Mutating a nanobody against a Paenibacillus MoaD/ThiS family protein

The nanobody covered a surface made of short strands, a loop of mixed polar and hydrophobic residues, and the C-terminal tail of its target, a MoaD/ThiS family protein from Paenibacillus. All structures and binding effects described here, however plausible, were computed rather than measured.

Target sequence: MITVILPQFLTSLARNQQEIQVEVTDLAELENYLASSFPALKEKLWESNGTTKRNVLFVLNDNLIKFEDYKVIQFKQDDELNIILQFAGG

Starting nanobody: QVQLVESGGGLVRTGGSLRLSCAASGSISSRHLFKWYRQAPGLQREWIATIGRKSLVYYASSVEGRFTGSRENEETVYLYLNNLEPEDTAVYYCEVFNLRTQESYWGQGTQVTVSS

Predicted starting complex, target first:
């Protein structure tokens, strides 16, 4: 069970929750969970081909995750995962 | 409350280098990220780097390979600007983003001018 902390702009896509509790062990499982439970939120965070959108970053327990580590990180119980958006071209 | 001061801007010739600094004061913790932006005259502000807790840095593609970010400590980050081109002329801004509260704080900016 991890806590996912959402950008303010996306909370309406998660029943107005800024934090959601999710039983997943990695980012691929998180994508699948969101595709089932909050599909509009998943569409804001992942491309249809399964890669993350370019402006999305993940922070695990206050540590920014390297892009090359996305497929190998393993979540532990009570981990906190911040999802943040970058302004691009703005 | 957080206040930011950018410094290190100036006039430099094409191919030159500068180091920008962003110093934060106030309540700063490991839950704060630093971001660098720039704004050229007549253009919209452009994100260029995000600097995490342990100097882990993400870059915009426009600056990757030329700019290097680092975090000195919880309150201070640097941006090293190398191989500067006239197109890099802009005001460079620092933002501190609080991961917990989602609040942002901005500095006043520092001018970088690259002459040909």
């Amino acid at each position: 069970m991890i806590t996912v902390i959402l950008p303010q702009f996306l909370t309406s896509l998660a029943r107005n929750q800024q934090e959601i509790q999710v039983e997943v062990t990695d980012l691929a499982e998180l994508e699948n969970y969101l595709a089932s439970s909050f599909p509009a939120l998943k569409e804001k965070l992942w491309e249809s081909n399964g890669t993350t959108k370019r402006n999305v970053l993940f922070v695990l327990n206050d540590n920014l995750i390297k892009f090359e580590d996305y497929k190998v990180i393993q979540f532990k119980q009570d981990d906190e995962l911040n999802i943040i958006l970058q302004f691009a071209g703005g | 409350q957080v206040q930011l001061v950018e410094s290190g801007g100036g006039l430099v010739r094409t191919g030159g280098s500068l180091r920008l600094s962003c110093a934060a004061s106030g309540s700063i913790s490991s839950r704060h990220l630093f971001k660098w932006y720039r704004q050229a005259p007549g253009l919209q502000r452009e994100w260029i780097a995000t600097i995490g807790r342990k100097s882990l840095v993400y870059y915009a593609s426009s600056v990757e390979g030329r700019f290097t970010g680092s975090r000195e400590n919880e309150e201070t980050v640097y941006l090293y600007l190398n191989n500067l081109e006239p197109e890099d002329t802009a005001v460079y801004y620092c933002e501190v983003f609080n991961l917990r509260t989602q609040e942002s704080y901005w500095g006043q900016g520092t001018q970088v001018t690259v002459s040909s």

Residues are numbered sequentially along each chain, not by an antibody scheme. In the starting model, the binder's CDR1 met the acidic target residues D62 and E80, CDR2 lay over target L57 and L64, and CDR3 rested on target V59 and I84. Binder K35, W47 and T50 gathered around target Q86. Every mutation below was made in the binder, on the best design so far.

In round 1, L99→R greatly weakened the predicted association relative to the starting design. The CDR3 leucine had packed against target V59, D62, N82 and I84, with its backbone hydrogen-bonded to N82. The arginine variant gave no reliable model of the complex. A long, charged side chain probably suited the valine and isoleucine poorly, even with an aspartate nearby. L99 stayed.

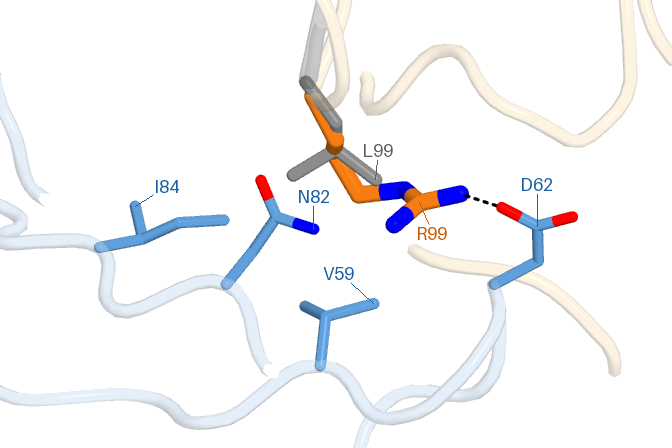
L99→R beside target V59, D62, N82 and I84, with the old side chain in gray, the new one in orange and target residues in blue. Dashes in these pictures mark polar contacts in a single prediction; the description keeps to bonds found in a majority of the models.

Round 2 tried R31→P + Y58→W, which I read as a non-event for predicted binding. In CDR1, proline still touched target D62 but gave up the arginine's salt bridges to D62 and E80, while binder R100 picked up a salt bridge to D62. In CDR2, tryptophan spread from target L57 and L64 onto K66, F67 and Y70, but lacked the tyrosine's hydrogen bonds to the backbone of I65 and F67. Gains and losses may have cancelled, though the two mutations could not be separated. Neither was kept.

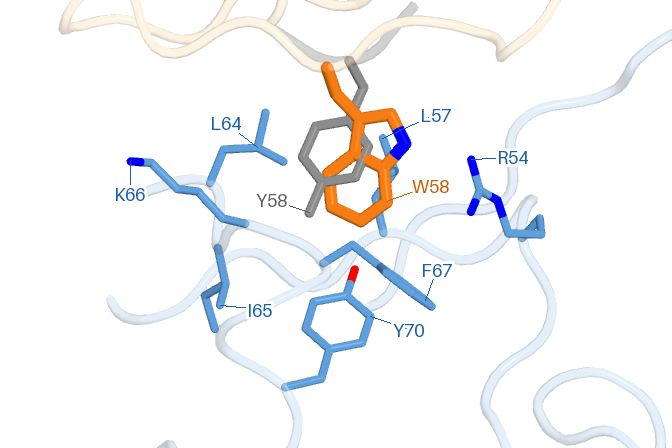
Y58→W with target R54, L57, L64, I65, K66, F67 and Y70.

Under R31→K in round 3, modelled binding improved. Lysine did what arginine had done, packing on target D62 and forming salt bridges with D62 and E80. Elsewhere, binder K54 came to rest on target N63, and binder R45 lost a backbone hydrogen bond to target G90. The positive charge still matched these acidic residues, but the contacts did not explain why lysine did better. The K31 variant became the best design so far.

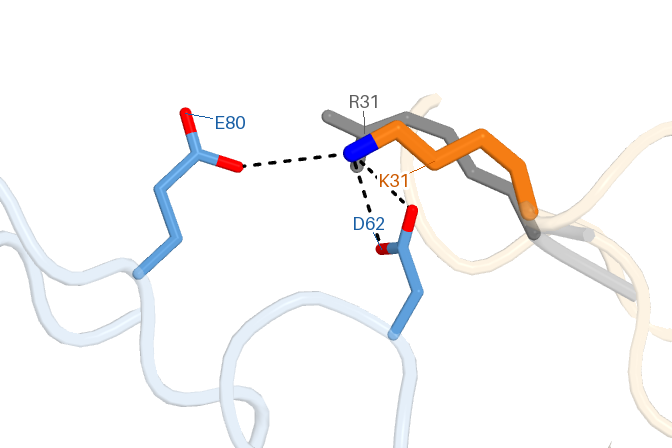
R31→K with target D62 and E80.

For K35→I + T50→N in round 4, the computed verdict on binding was strongly unfavorable. K35 had only grazed target I84 and Q86, whereas T50 in CDR2 had packed on L57 and hydrogen-bonded to Q86. No dependable arrangement of the complex emerged after the change. Isoleucine removed a charge near Q86, and asparagine replaced the threonine's methyl-bearing branch with a longer polar group. Either could have been responsible, and both were dropped.

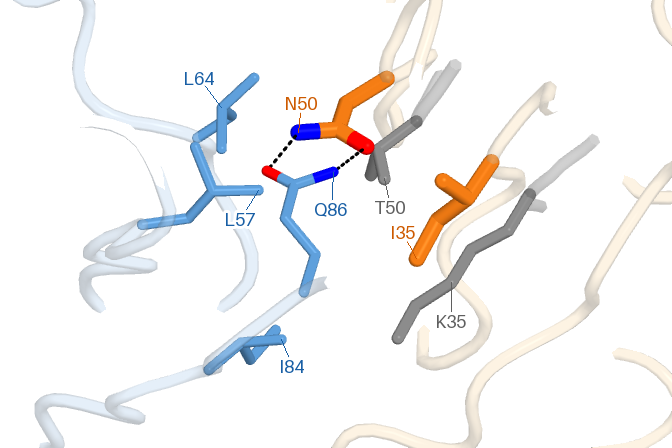
K35→I + T50→N with target L57, L64, I84 and Q86.

In round 5, S30→G weakened the predicted association compared with the best design so far. The CDR1 serine had packed against target D62 and hydrogen-bonded to it. Glycine made no consistent contact, and the backbone hydrogen bond from binder L99 to target N82 also disappeared. Removing the side chain altogether may have loosened the loop, since glycine allows much more backbone freedom. S30 was retained.

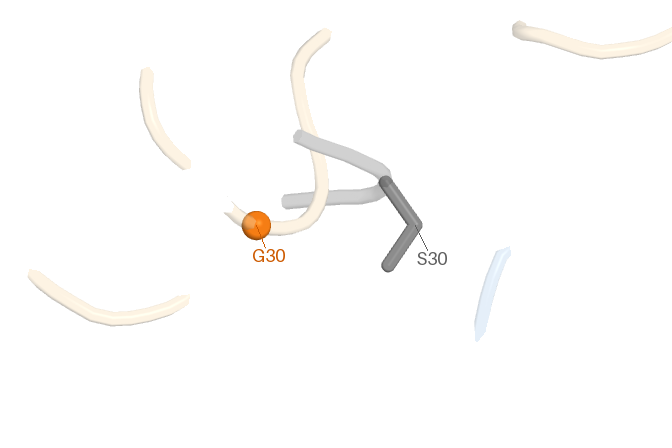
S30→G, with the old binder laid onto the new pose.

Round 6 brought K35→M + G52→L, to my eye a large loss for predicted binding. Both original residues had been marginal contacts, K35 with target I84 and Q86, and G52 in CDR2 with target L64. The variant could not be placed on the target with confidence. Leucine might have crowded a spot where only glycine fitted, or the lysine might have mattered more than its light contact suggested. As in round 4, a second mutation prevented a clean reading of position 35. The pair was discarded.

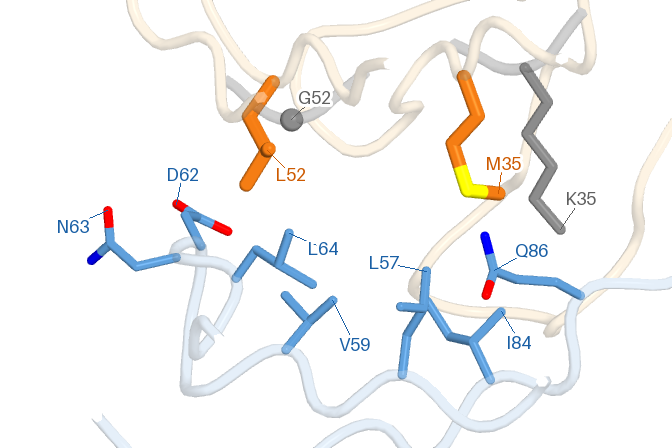
K35→M + G52→L with target L57, V59, D62, N63, L64, I84 and Q86.

With K54→G in round 7, computed binding was essentially preserved. The CDR2 lysine had leaned on target N63, and glycine had no lasting contact. At the target's tail, G89 gained packing from binder E46 and lost a backbone hydrogen bond with binder R45. The contact with N63 appeared dispensable, but removing it offered no advantage, so K54 stayed.

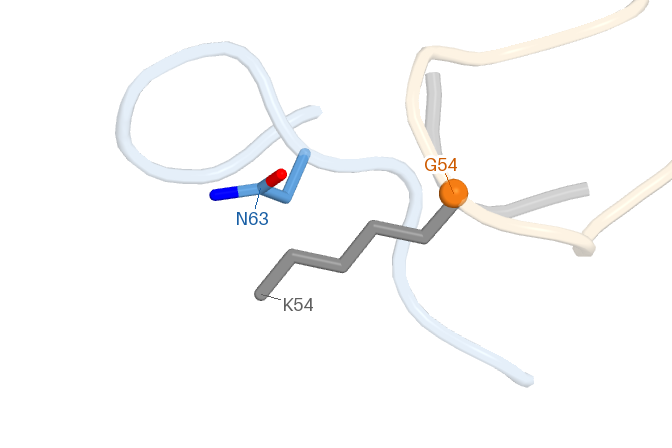
K54→G with target N63.

Looking at Y58→V in round 8, the predicted effect on binding was strongly favorable. Tyrosine had packed on target L57 and F67 and hydrogen-bonded to the backbone of I65 and F67. Valine gave up those bonds but packed on L57, L64 and F67 together. Binder K35 now packed on target Q86, and framework Y37 both packed on target F87 and hydrogen-bonded to its backbone. The S30 hydrogen bond to target D62, the K31 salt bridge to E80 and the K54 contact with N63 were lost. I inferred that a compact hydrophobic side chain let the binder settle better onto the leucines and phenylalanine, outweighing the polar losses. V58 was carried forward.

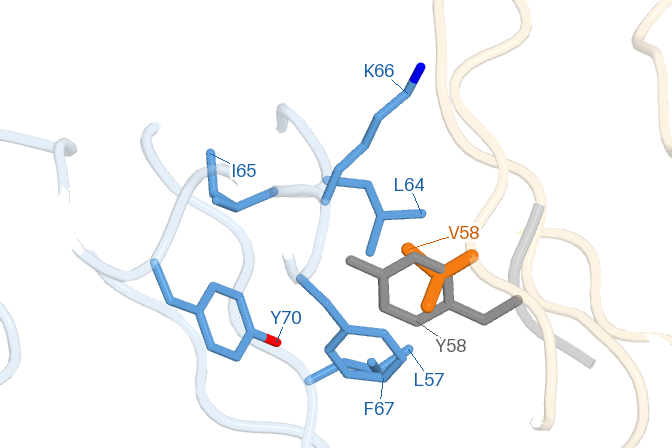
Y58→V with target L57, L64, I65, K66, F67 and Y70.

In round 9, F97→Y did not appreciably alter the predicted association relative to the V58 design. Either ring at this CDR3 position packed on target I84, and the added hydroxyl found no target partner. Binder Y37 lost its contacts with target F87 at no evident net cost. F97 was left in place.

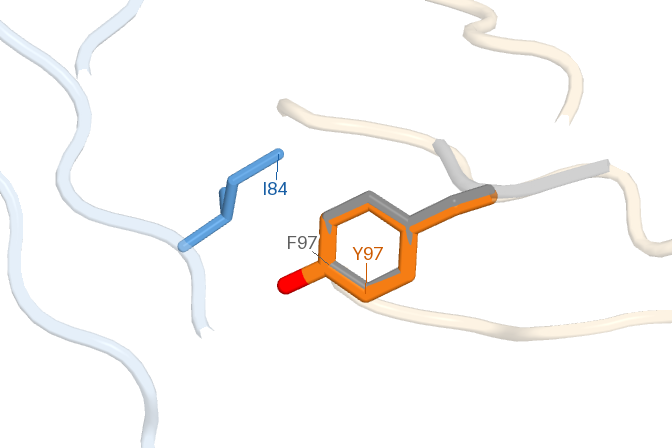
F97→Y with target I84.

Round 10 tested T50→L, which I counted as a loss for modelled binding. Threonine had packed on target L57 and L64 while hydrogen-bonding to Q86, and leucine kept only the L64 contact. Binder W47 also lost a hydrogen bond to Q86, and Y37 shifted from target F87 to Q86. The returning S30 hydrogen bond to D62 and K31 salt bridge to E80 did not compensate. A larger, wholly nonpolar residue seemed a poor fit between the leucines and the glutamine, so T50 stayed.

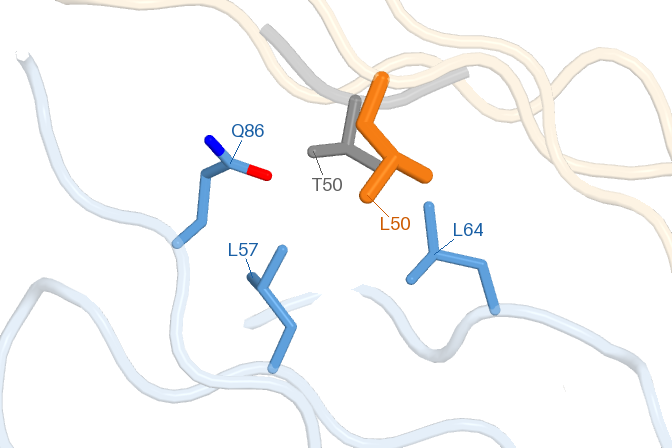
T50→L with target L57, L64 and Q86.

Under T50→R in round 11, predicted binding was severely impaired. The threonine's contacts with target L57, L64 and Q86 gave way to a complex too uncertain to interpret. Arginine can donate hydrogen bonds, but its length and charge were probably hard to accommodate against the leucines. It was not adopted.

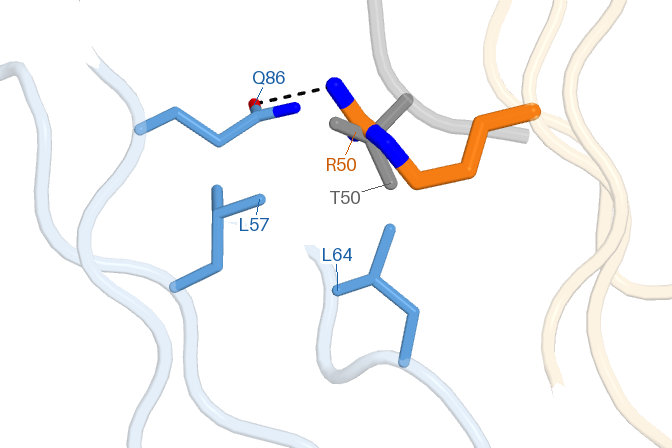
T50→R with target L57, L64 and Q86.

For L56→V + Y59→N in round 12, the computed verdict on binding was favorable. In CDR2, L56 had packed only on target K66, whereas valine reached both L64 and K66. Position 59 merely brushed target F67 before and after. Binder W47 gained packing on target L57, R53 packed on target D62, and S30 regained its hydrogen bond to D62. The contacts pointed toward a closer fit around the valine, but neither mutation was tested alone, so the credit belonged to the pair. Both entered the best design so far.

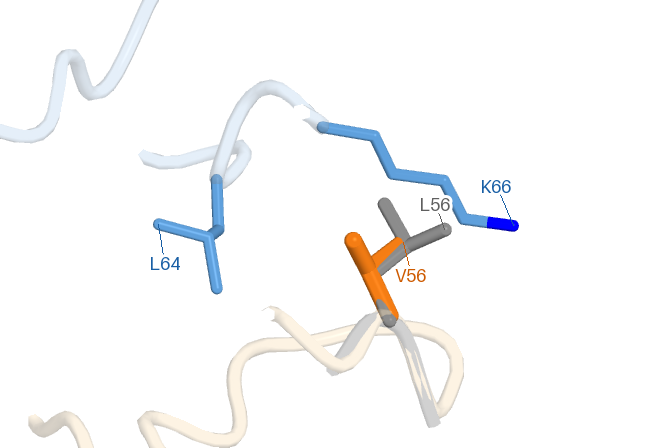
L56→V with target L64 and K66.

In round 13, V58→E weakened the predicted association relative to that design. Glutamate still packed on target L57 and F67 and added a hydrogen bond to the F67 backbone, but it lost L64. Placing a carboxylate among hydrophobic side chains probably cost more than the bond returned. Like tyrosine, it bonded to the backbone here and still did worse than valine. V58 was kept.

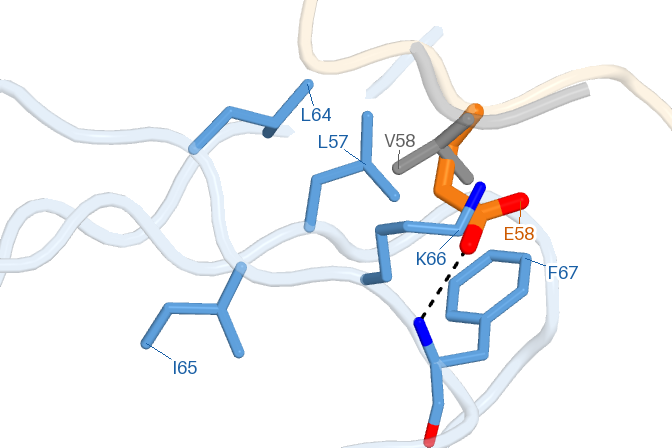
V58→E with target L57, L64, I65, K66 and F67.

Round 14 introduced T50→H, which I took as a loss for predicted binding. Histidine preserved the packing on target L57 and L64 and the hydrogen bond to Q86, and also packed on Q86. Binder L33 and S55 gained contacts with L64, and Y37 bonded to Q86. However, binder K35, W47 and R53 lost their packing on target Q86, L57 and D62, respectively. A hydrogen bond from position 50 was evidently not enough. Every replacement tried there was larger than threonine, which suggested limited room. T50 remained.

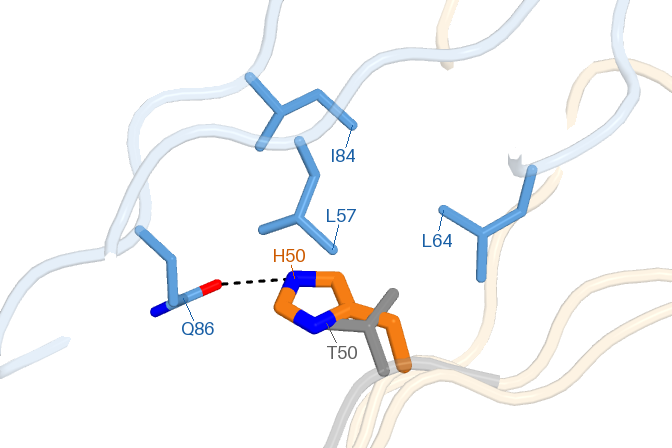
T50→H with target L57, L64, I84 and Q86.

With V56→A + F97→Y in round 15, modelled binding was about the same. Alanine only skimmed target L64, where valine had packed on L64 and K66. Position 97 was by now scarcely in contact with target I84, with either ring. Since F97→Y had been neutral on an earlier design, position 56 probably tolerated the smaller side chain. Neither mutation was carried forward.

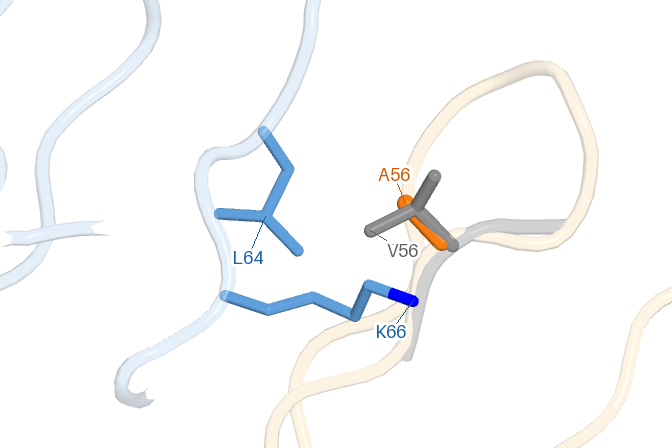
V56→A with target L64 and K66.

Looking at S30→N in round 16, the predicted effect on binding was neutral. Asparagine made only a glancing contact with target D62, in place of the serine's packing and hydrogen bond. That bond therefore seemed optional, and the glycine result in round 5 more likely reflected loop flexibility or the disturbance at binder L99. S30 stayed.

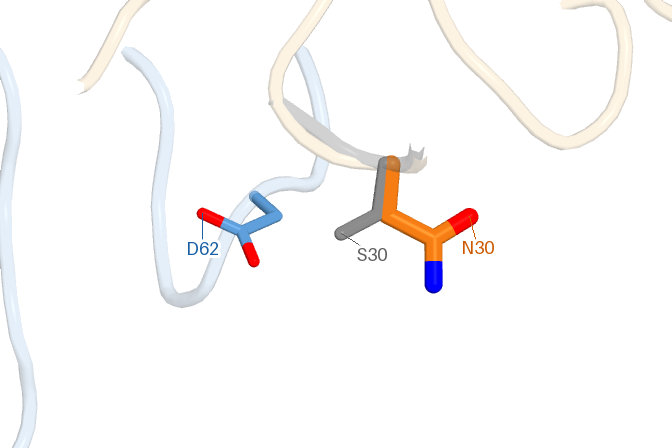
S30→N with target D62.

The best design overall was the one from round 12, carrying R31→K + L56→V + Y58→V + Y59→N. Its predicted binding was far better than that of the starting nanobody, and its interface was modelled with confidence.

Final nanobody: QVQLVESGGGLVRTGGSLRLSCAASGSISSKHLFKWYRQAPGLQREWIATIGRKSVVVNASSVEGRFTGSRENEETVYLYLNNLEPEDTAVYYCEVFNLRTQESYWGQGTQVTVSS

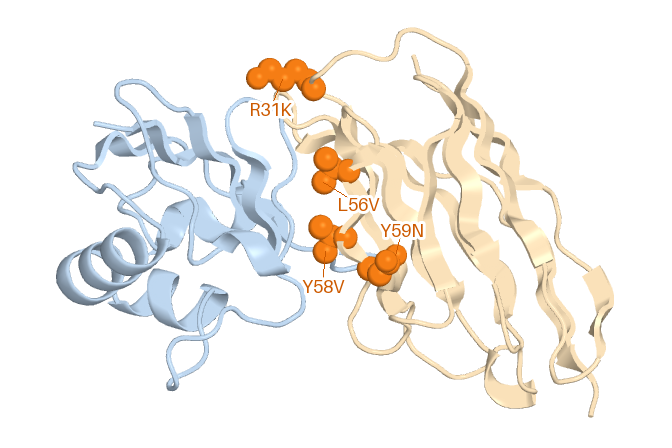
The whole final complex, with the target in pale blue, the binder in pale orange and the side chains that differ from the start as orange spheres.

Taken together, the predictions favored compact side chains over the hydrophobic patch of target L57, L64 and F67. Binder position 58 did best with valine, and position 50 with threonine, which was small enough to fit against the leucines while hydrogen-bonding to target Q86. Position 56 accepted valine or alanine. Around this core, binder W47 packed on target L57, F67 and Q86, K35 bonded to Q86, and Y37 rested on F87. In CDR3, the models favored leucine at 99 against target V59 and N82, while T101 and Q102 reached the target's L6 to Q8 stretch, though these two were never varied. Beside target D62, they favored lysine at binder position 31 and serine or asparagine at 30. Positions 54 and 97 tolerated the changes tried.

The predictions argued against larger residues at binder position 50, glutamate at 58, arginine at 99 and glycine at 30. They also advised caution with K35 and G52, which were changed only in pairs that fared badly. On this surface, a close fit to the hydrophobic patch appeared to count for more than extra hydrogen bonds.